Client: This site mixes greasy side chains with charged ones, so a binder has to bury the first kind while accommodating the second. The target is a bacterial VapC toxin family PIN domain ribonuclease.

Target sequence: MRFVLDSYAMISFLQREKGFETVKKAMEKSIQKGQKTLMTTVNWGEVYYIIKREEGARVADAMVEIMDTLPVELLPAGREITRQAAALKSEKKMSYADCFAAAAAIMHKAVLITGDKEFKEVEKEIEIEWI

Starting minibinder: MSKEEKEEKKEENEEIDKIIEEAIEKLKEVLEEFEKRGLEKSEEAKFLDIILWGLQQILEFRKLENKAQ

Computed backbone of the complex, before any changes:
Amino acid sequence: MRFVLDSYAMISFLQREKGFETVKKAMEKSIQKGQKTLMTTVNWGEVYYIIKREEGARVADAMVEIMDTLPVELLPAGREITRQAAALKSEKKMSYADCFAAAAAIMHKAVLITGDKEFKEVEKEIEIEWI
Amino acid sequence: MSKEEKEEKKEENEEIDKIIEEAIEKLKEVLEEFEKRGLEKSEEAKFLDIILWGLQQILEFRKLENKAQ
């Protein structure tokens, strides 16, 4: 089983908050299967700007360096994933960035790890591990 | 990869891990000195703690990756 992280999940890991163990375990499970946990570059960008806004550039730069060393595969915002995200945005009450995480989960048949309740909009379409 | 190439890569990974372990231990000593001086809540100590934690995660995942091969 593959996993997708949204920005909520990654921030929980980086800041050692509620859900930290679940995110860490997902990465460990992926490694044991010879795989990487997934995250879109759009959600990566959310992590950066959220931490930079809240804690400043120095902390944000350090956190993204750590994030870049994790066993996480960054999925580029290519044409196919963007089409899927846009279709979701047209039908769901979700931010566009959340639509990218949901699209990644659909396309890769992966479990989305998140605590962002907006993803209730797609519970019928994807499997969610709530943190 | 040949058997010899796999052994060379394994030795390289073990050497890299040892260097990271040494860096972790030195950083722990630095943070202990901050604590002894009552500076554990300084911006500098907090930043170094982030770096220490990051190195520890990197090492854990590297060891798991190397074991899985």
């Amino acid at each position: 089983m593959r996993f997708v992280l949204d920005s909520y999940a990654m921030i929980s890991f980086l800041q050692r908050e509620k859900g930290f163990e679940t995110v860490k375990k997902a990465m460990e499970k992926s490694i044991q299967k010879g795989q990487k946990t997934l995250m879109t570059t759009v959600n990566w960008g959310e992590v950066y700007y959220i931490i930079k806004r809240e804690e400043g550039a120095r902390v944000a730069d350090a956190m993204v360096e750590i994030m870049d060393t994790l066993p996480v595969e960054l999925l580029p915002a290519g044409r196919e994933i963007t089409r899927q995200a846009a279709a979701l945005k047209s039908e769901k009450k979700m931010s566009y960035a959340d639509c990218f995480a949901a699209a990644a989960a659909i396309m890769h048949k992966a479990v989305l790890i998140t605590g962002d309740k907006e993803f209730k909009e797609v519970e019928k379409e994807i499997e969610i591990e709530w943190i | 990869m040949s058997k010899e190439e796999k052994e060379e890569k394994k030795e390289e990974n073990e050497e890299i891990d040892k260097i990271i372990e040494e860096a972790i231990e030195k950083l722990k000593e630095v943070l202990e000195e901050f604590e002894k001086r009552g500076l554990e809540k300084s911006e500098e100590a907090k930043f170094l703690d982030i770096i220490l934690w990051g190195l520890q995660q990197i090492l854990e995942f590297r060891k798991l990756e190397n074991k899985a091969q």

Consultant: The binder meets this mostly helical surface with its second helix. Every structure and binding effect I describe is inferred by computation, not observed.

Client: Would L64R with A68S hurt the binder's grip?

Consultant: Yes, predicted binding weakens. The binder's Leu64 rests against the target's Glu28, Ile31 and Gln32, while Ala68 only grazes Ile31. This candidate has no reliable pose. Arginine may suit Ile31 poorly, but the mutations' effects cannot be separated.

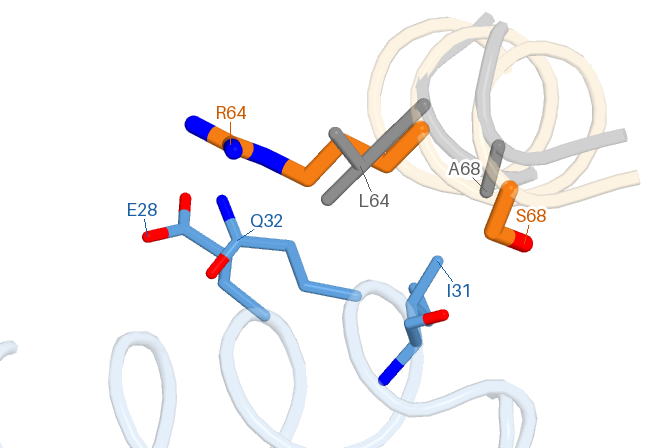
L64R and A68S, overlaid on the earlier pose near Glu28, Ile31 and Gln32, with old side chains gray, new ones orange and target residues blue. These views use one predicted model apiece and draw its polar contacts as dashes; only those that persist from model to model count as bonds in the text.

Client: Does W53L enhance affinity over the best design so far?

Consultant: No, predicted affinity is diminished. Trp53, midway along the second helix, lies against the target's Phe13, Leu14, Arg16 and Phe20. Leucine gives no dependable pose, perhaps because it cannot cover that patch as a flat ring does.

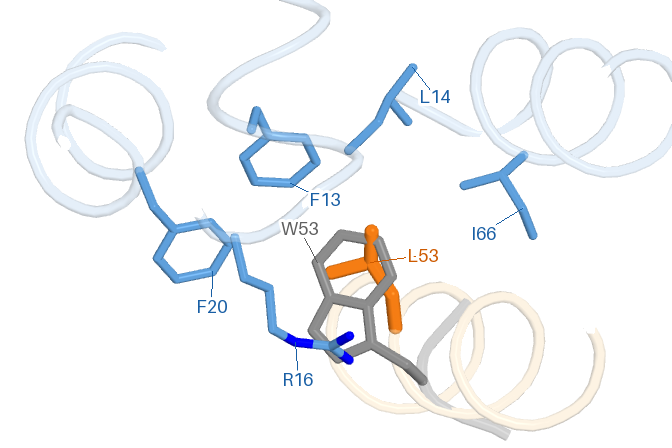
W53L beside target Phe13, Leu14, Arg16 and Phe20.

Client: Say we combine F61M and L64E. Gain, loss or no real change?

Consultant: A large predicted loss, with no trustworthy pose. The binder's Phe61 nestles among the target's Phe13, Met27, Ile31, Leu70 and Pro71. Methionine gives up that ring, and glutamate at 64 could repel the target's Glu28. Either may contribute.

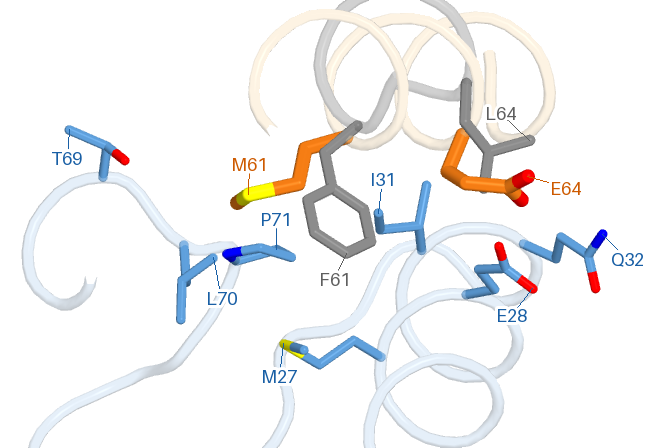
F61M and L64E overlaid on the earlier pose near target Met27, Glu28, Ile31, Leu70 and Pro71.

Client: Should I worry about F61I?

Consultant: Yes, binding is predicted to worsen, and the pose becomes uncertain. Isoleucine is still greasy, but shorter and branched, so it probably fills the hollow around Phe61 less well.

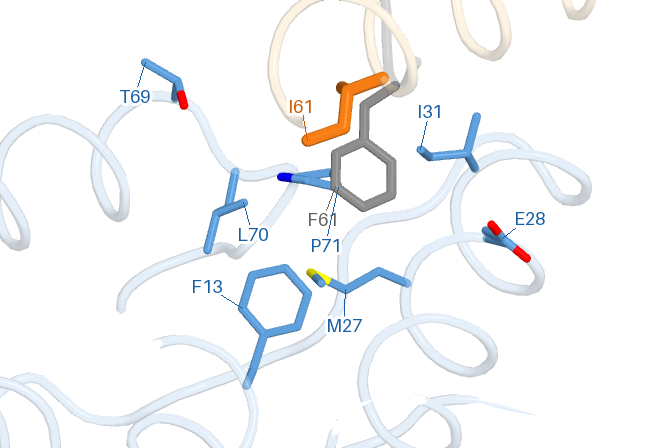
F61I among target Phe13, Met27, Ile31, Leu70 and Pro71.

Client: Tell me what I51F does to affinity.

Consultant: It leaves predicted affinity about unchanged. Ile51, on the second helix, only brushes the target's Ala62, and phenylalanine makes no lasting contact. The extra bulk seems to have nothing to lean on.

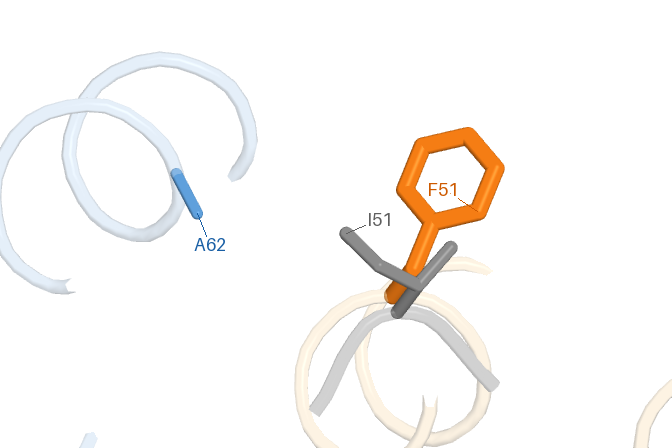
I51F near target Ala62.

Client: How does W53V rank against the best design so far?

Consultant: Far below it in predicted binding, with no settled pose. Valine is smaller than leucine, so it presumably leaves still more of the Phe13 and Phe20 patch uncovered. It also favors helices less.

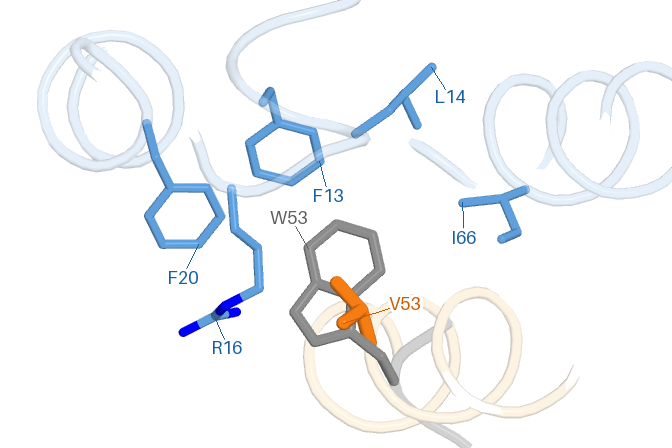
W53V beside target Phe13, Leu14, Arg16 and Phe20.

Client: Would E43V loosen the binder's hold?

Consultant: Yes, the predicted weakening is large. Glu43, early in the second helix, hardly reaches the target's Arg58, and valine yields no reliable pose. So slight a contact doesn't explain the loss. Charge attraction or helix stability may be involved.

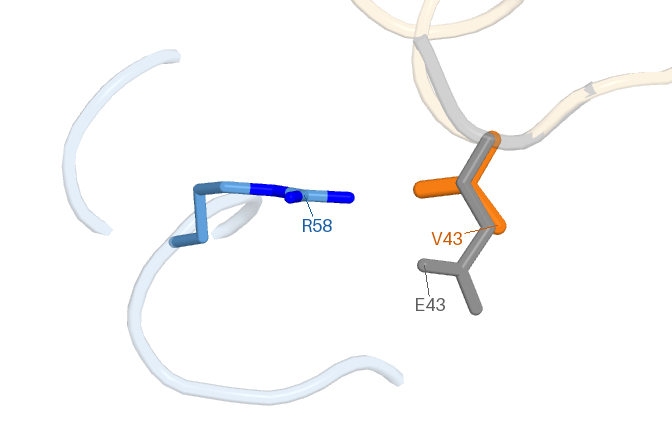
E43V overlaid on the earlier pose near target Arg58.

Client: Does I58R improve on the best design so far?

Consultant: No, predicted affinity is comparable. The binder's Ile58 sits against the target's Thr69, which arginine only skims. That contact appears dispensable, and the position tolerates a charge.

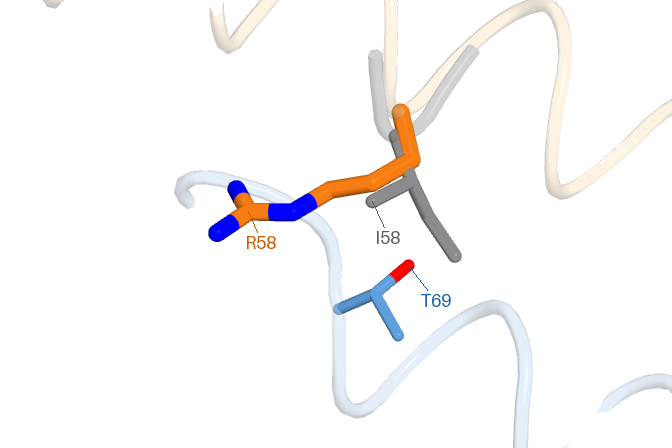
I58R beside target Thr69.

Client: Suppose we put in E43N. Which way does binding go?

Consultant: Down, in the prediction, though less than with valine. The pose is again uncertain. Asparagine is polar but neutral, so both results suggest that the negative charge near the target's Arg58 matters.

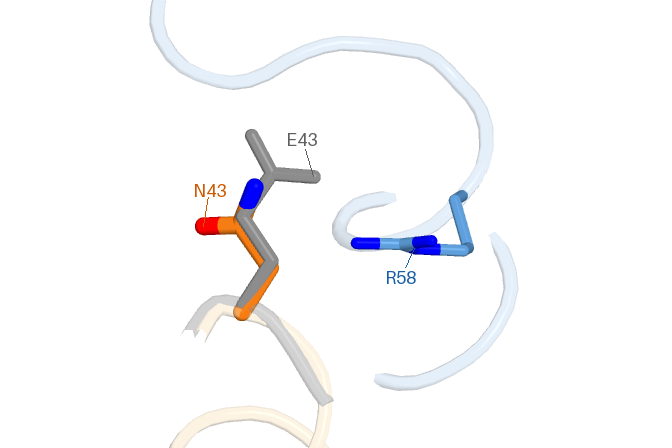
E43N overlaid on the earlier pose near target Arg58.

Client: Is E43R with L64F cause for concern?

Consultant: Yes, binding is expected to worsen, and no dependable pose emerges. Arginine puts a positive charge near the target's Arg58, while phenylalanine may crowd Leu64's place by Ile31. I cannot divide the blame.

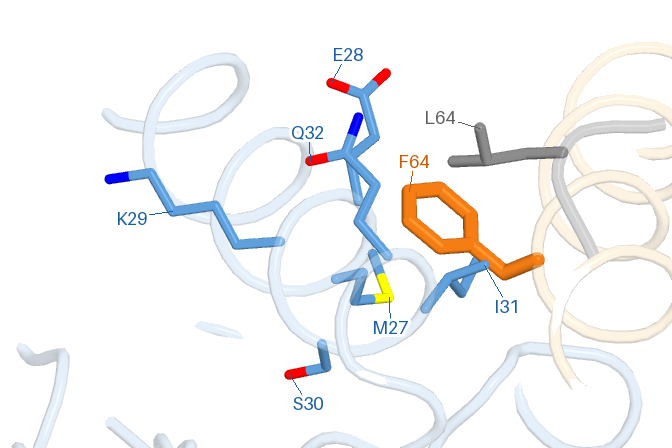
L64F overlaid on the earlier pose near target Glu28, Ile31 and Gln32.

Client: What do F47Q and I51L do to affinity?

Consultant: They leave it about the same in the model. The binder's Phe47 lies against the target's Arg58 and Ala62. Glutamine gives up Ala62 but keeps Arg58 and hydrogen bonds to it, while Leu51 grazes Ala62 and Ile66. Elsewhere, the binder's Phe61 gains contact with Glu28, and its Asp49 loses a salt bridge to Arg16. These shifts may cancel, and neither mutation is kept.

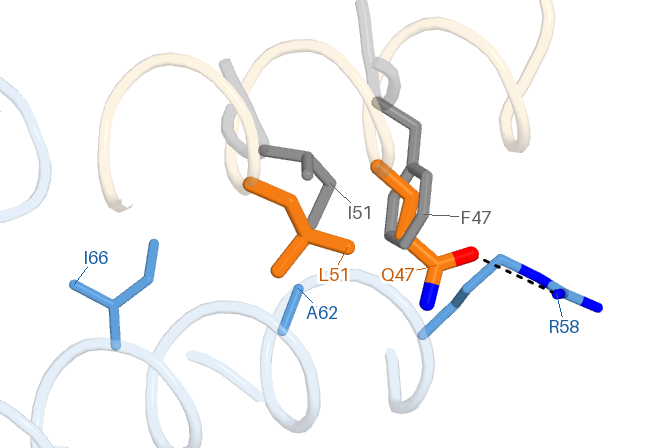
F47Q and I51L near target Arg58, Ala62 and Ile66.

Client: Where does a candidate with V30I and Q57M rank?

Consultant: Above the starting design in predicted binding, so both mutations carry forward. The binder's Gln57 touches the target's Phe13 and hydrogen bonds to Lys24. Methionine trades that bond for packing against both, plausibly suiting the ring and lysine's greasy stem. Position 30, on the first helix, has no steady target contact either way, though it may still contribute.

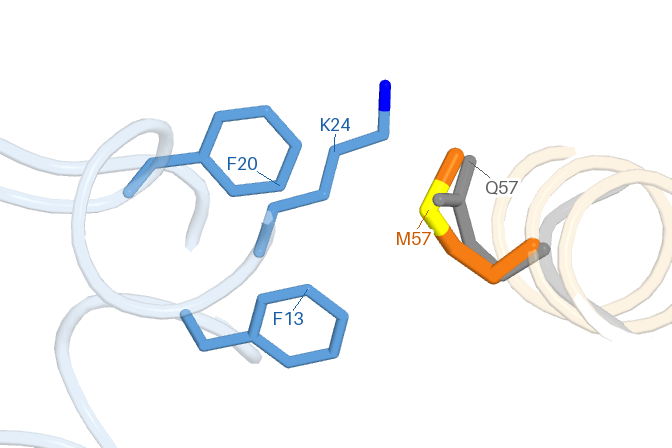
Q57M beside target Phe13, Phe20 and Lys24.

Client: Would W53F hurt the binder's grip?

Consultant: No, predicted binding improves greatly, and this becomes the best design so far. Phenylalanine keeps tryptophan's contacts with the target's Phe13, Leu14, Arg16 and Phe20. It drops Ile66, which tryptophan touches in this background, and the binder's Phe61 loses Phe13. Added contacts therefore don't explain the gain. Given the leucine and valine results, I infer that the patch prefers an aromatic ring, with the smaller one fitting more comfortably.

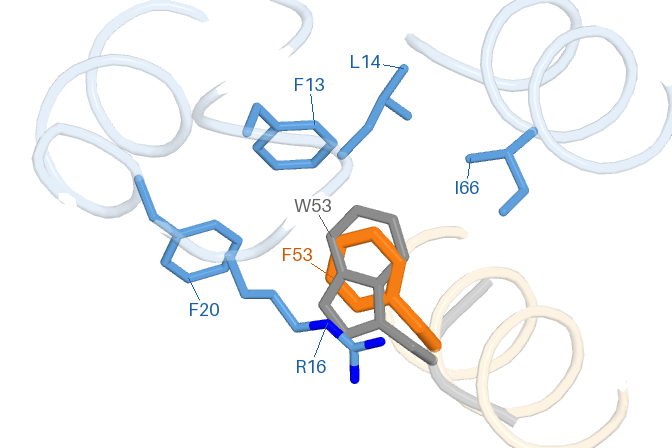
W53F beside target Phe13, Leu14, Arg16, Phe20 and Ile66.

Client: Do E12R and K63R together enhance affinity?

Consultant: No, computed affinity is comparable, so neither is kept. The binder's position 12, on the first helix, and 63, on the second, make no sustained target contact before or after.

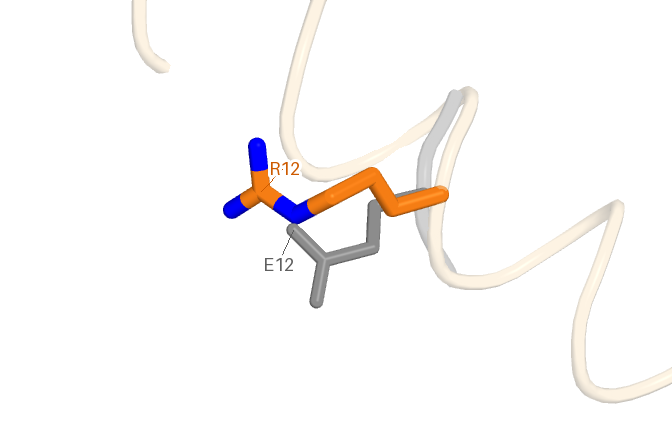
E12R, with no target residue close enough to draw.

Client: Say we introduce I58H. Gain, loss or neither?

Consultant: No real predicted change, so isoleucine stays. Histidine only grazes the target's Thr69, where isoleucine packs. The binder's Met57 gains Phe20 and its Phe61 regains Phe13, but its Leu64 loses Gln32, apparently an even trade.

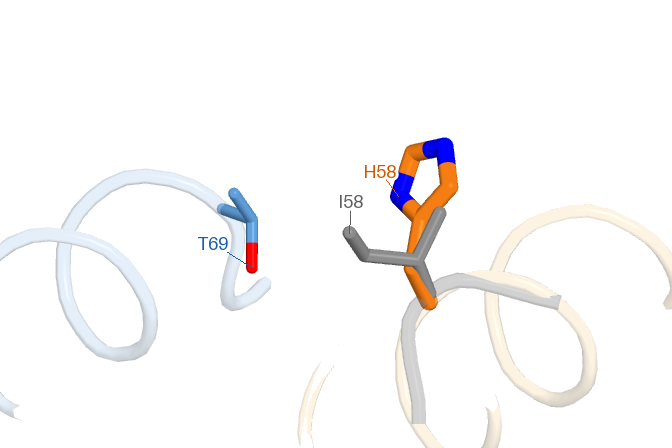
I58H beside target Thr69.

Client: Should D17N with K26E worry me?

Consultant: No, the pair is predicted to enhance binding, and both carry forward. These positions lie on the binder's first helix, without steady target contact before or after, so the interface offers no explanation. Rearranged charges might steady the binder's fold.

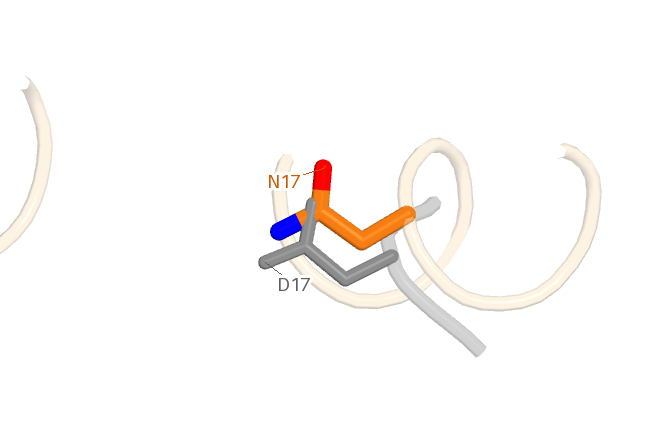
D17N, with no target residue close enough to draw.

Client: And what does I58H do in this new background?

Consultant: It raises predicted affinity and is kept. Histidine now sits against the target's Thr69, as isoleucine does, while the binder's Phe61 loses Glu28. A polar ring may suit threonine when well seated, but the contacts hardly explain the gain, and the earlier tie suggests it depends on context.

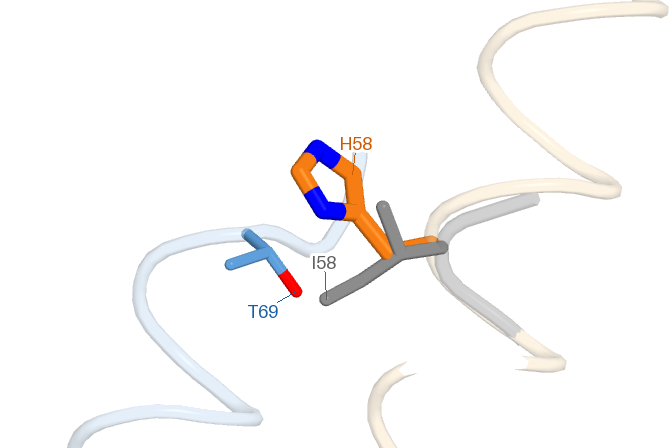
I58H beside target Thr69.

Client: Which design is best overall?

Consultant: The one carrying D17N, K26E, V30I, W53F, Q57M and I58H. Its predicted binding is far better than the starting design's, and its modelled interface is confident.

Final sequence: MSKEEKEEKKEENEEINKIIEEAIEELKEILEEFEKRGLEKSEEAKFLDIILFGLQMHLEFRKLENKAQ

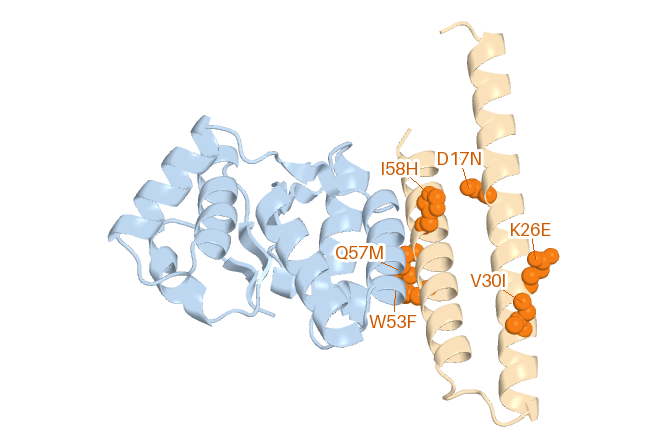
The final complex, with the target pale blue, the binder pale orange and side chains that differ from the start as orange spheres.

Client: So what does this target want from a binder?

Consultant: The predictions favor a helix anchored by aromatic rings: Phe53 against the target's Phe13, Leu14, Arg16 and Phe20, and Phe61 against Met27, Ile31, Leu70 and Pro71. They also favor Met57 between them and Leu64 by Ile31, although both are changed only alongside other mutations. The binder's Phe47 and Ile50 extend the packing toward the target's Ala62, Val59 and Met63.

Around that core, the model pairs the binder's Glu44, Asp49 and Glu60 with the target's Arg58, Arg16 and Lys24 respectively, though Glu60 also sits near the like-charged Glu28. Binder positions 47, 51 and 58 look more forgiving, with histidine favored at 58 in the final background. The predictions argue against replacing Glu43 and against swapping either anchoring ring for a smaller aliphatic side chain.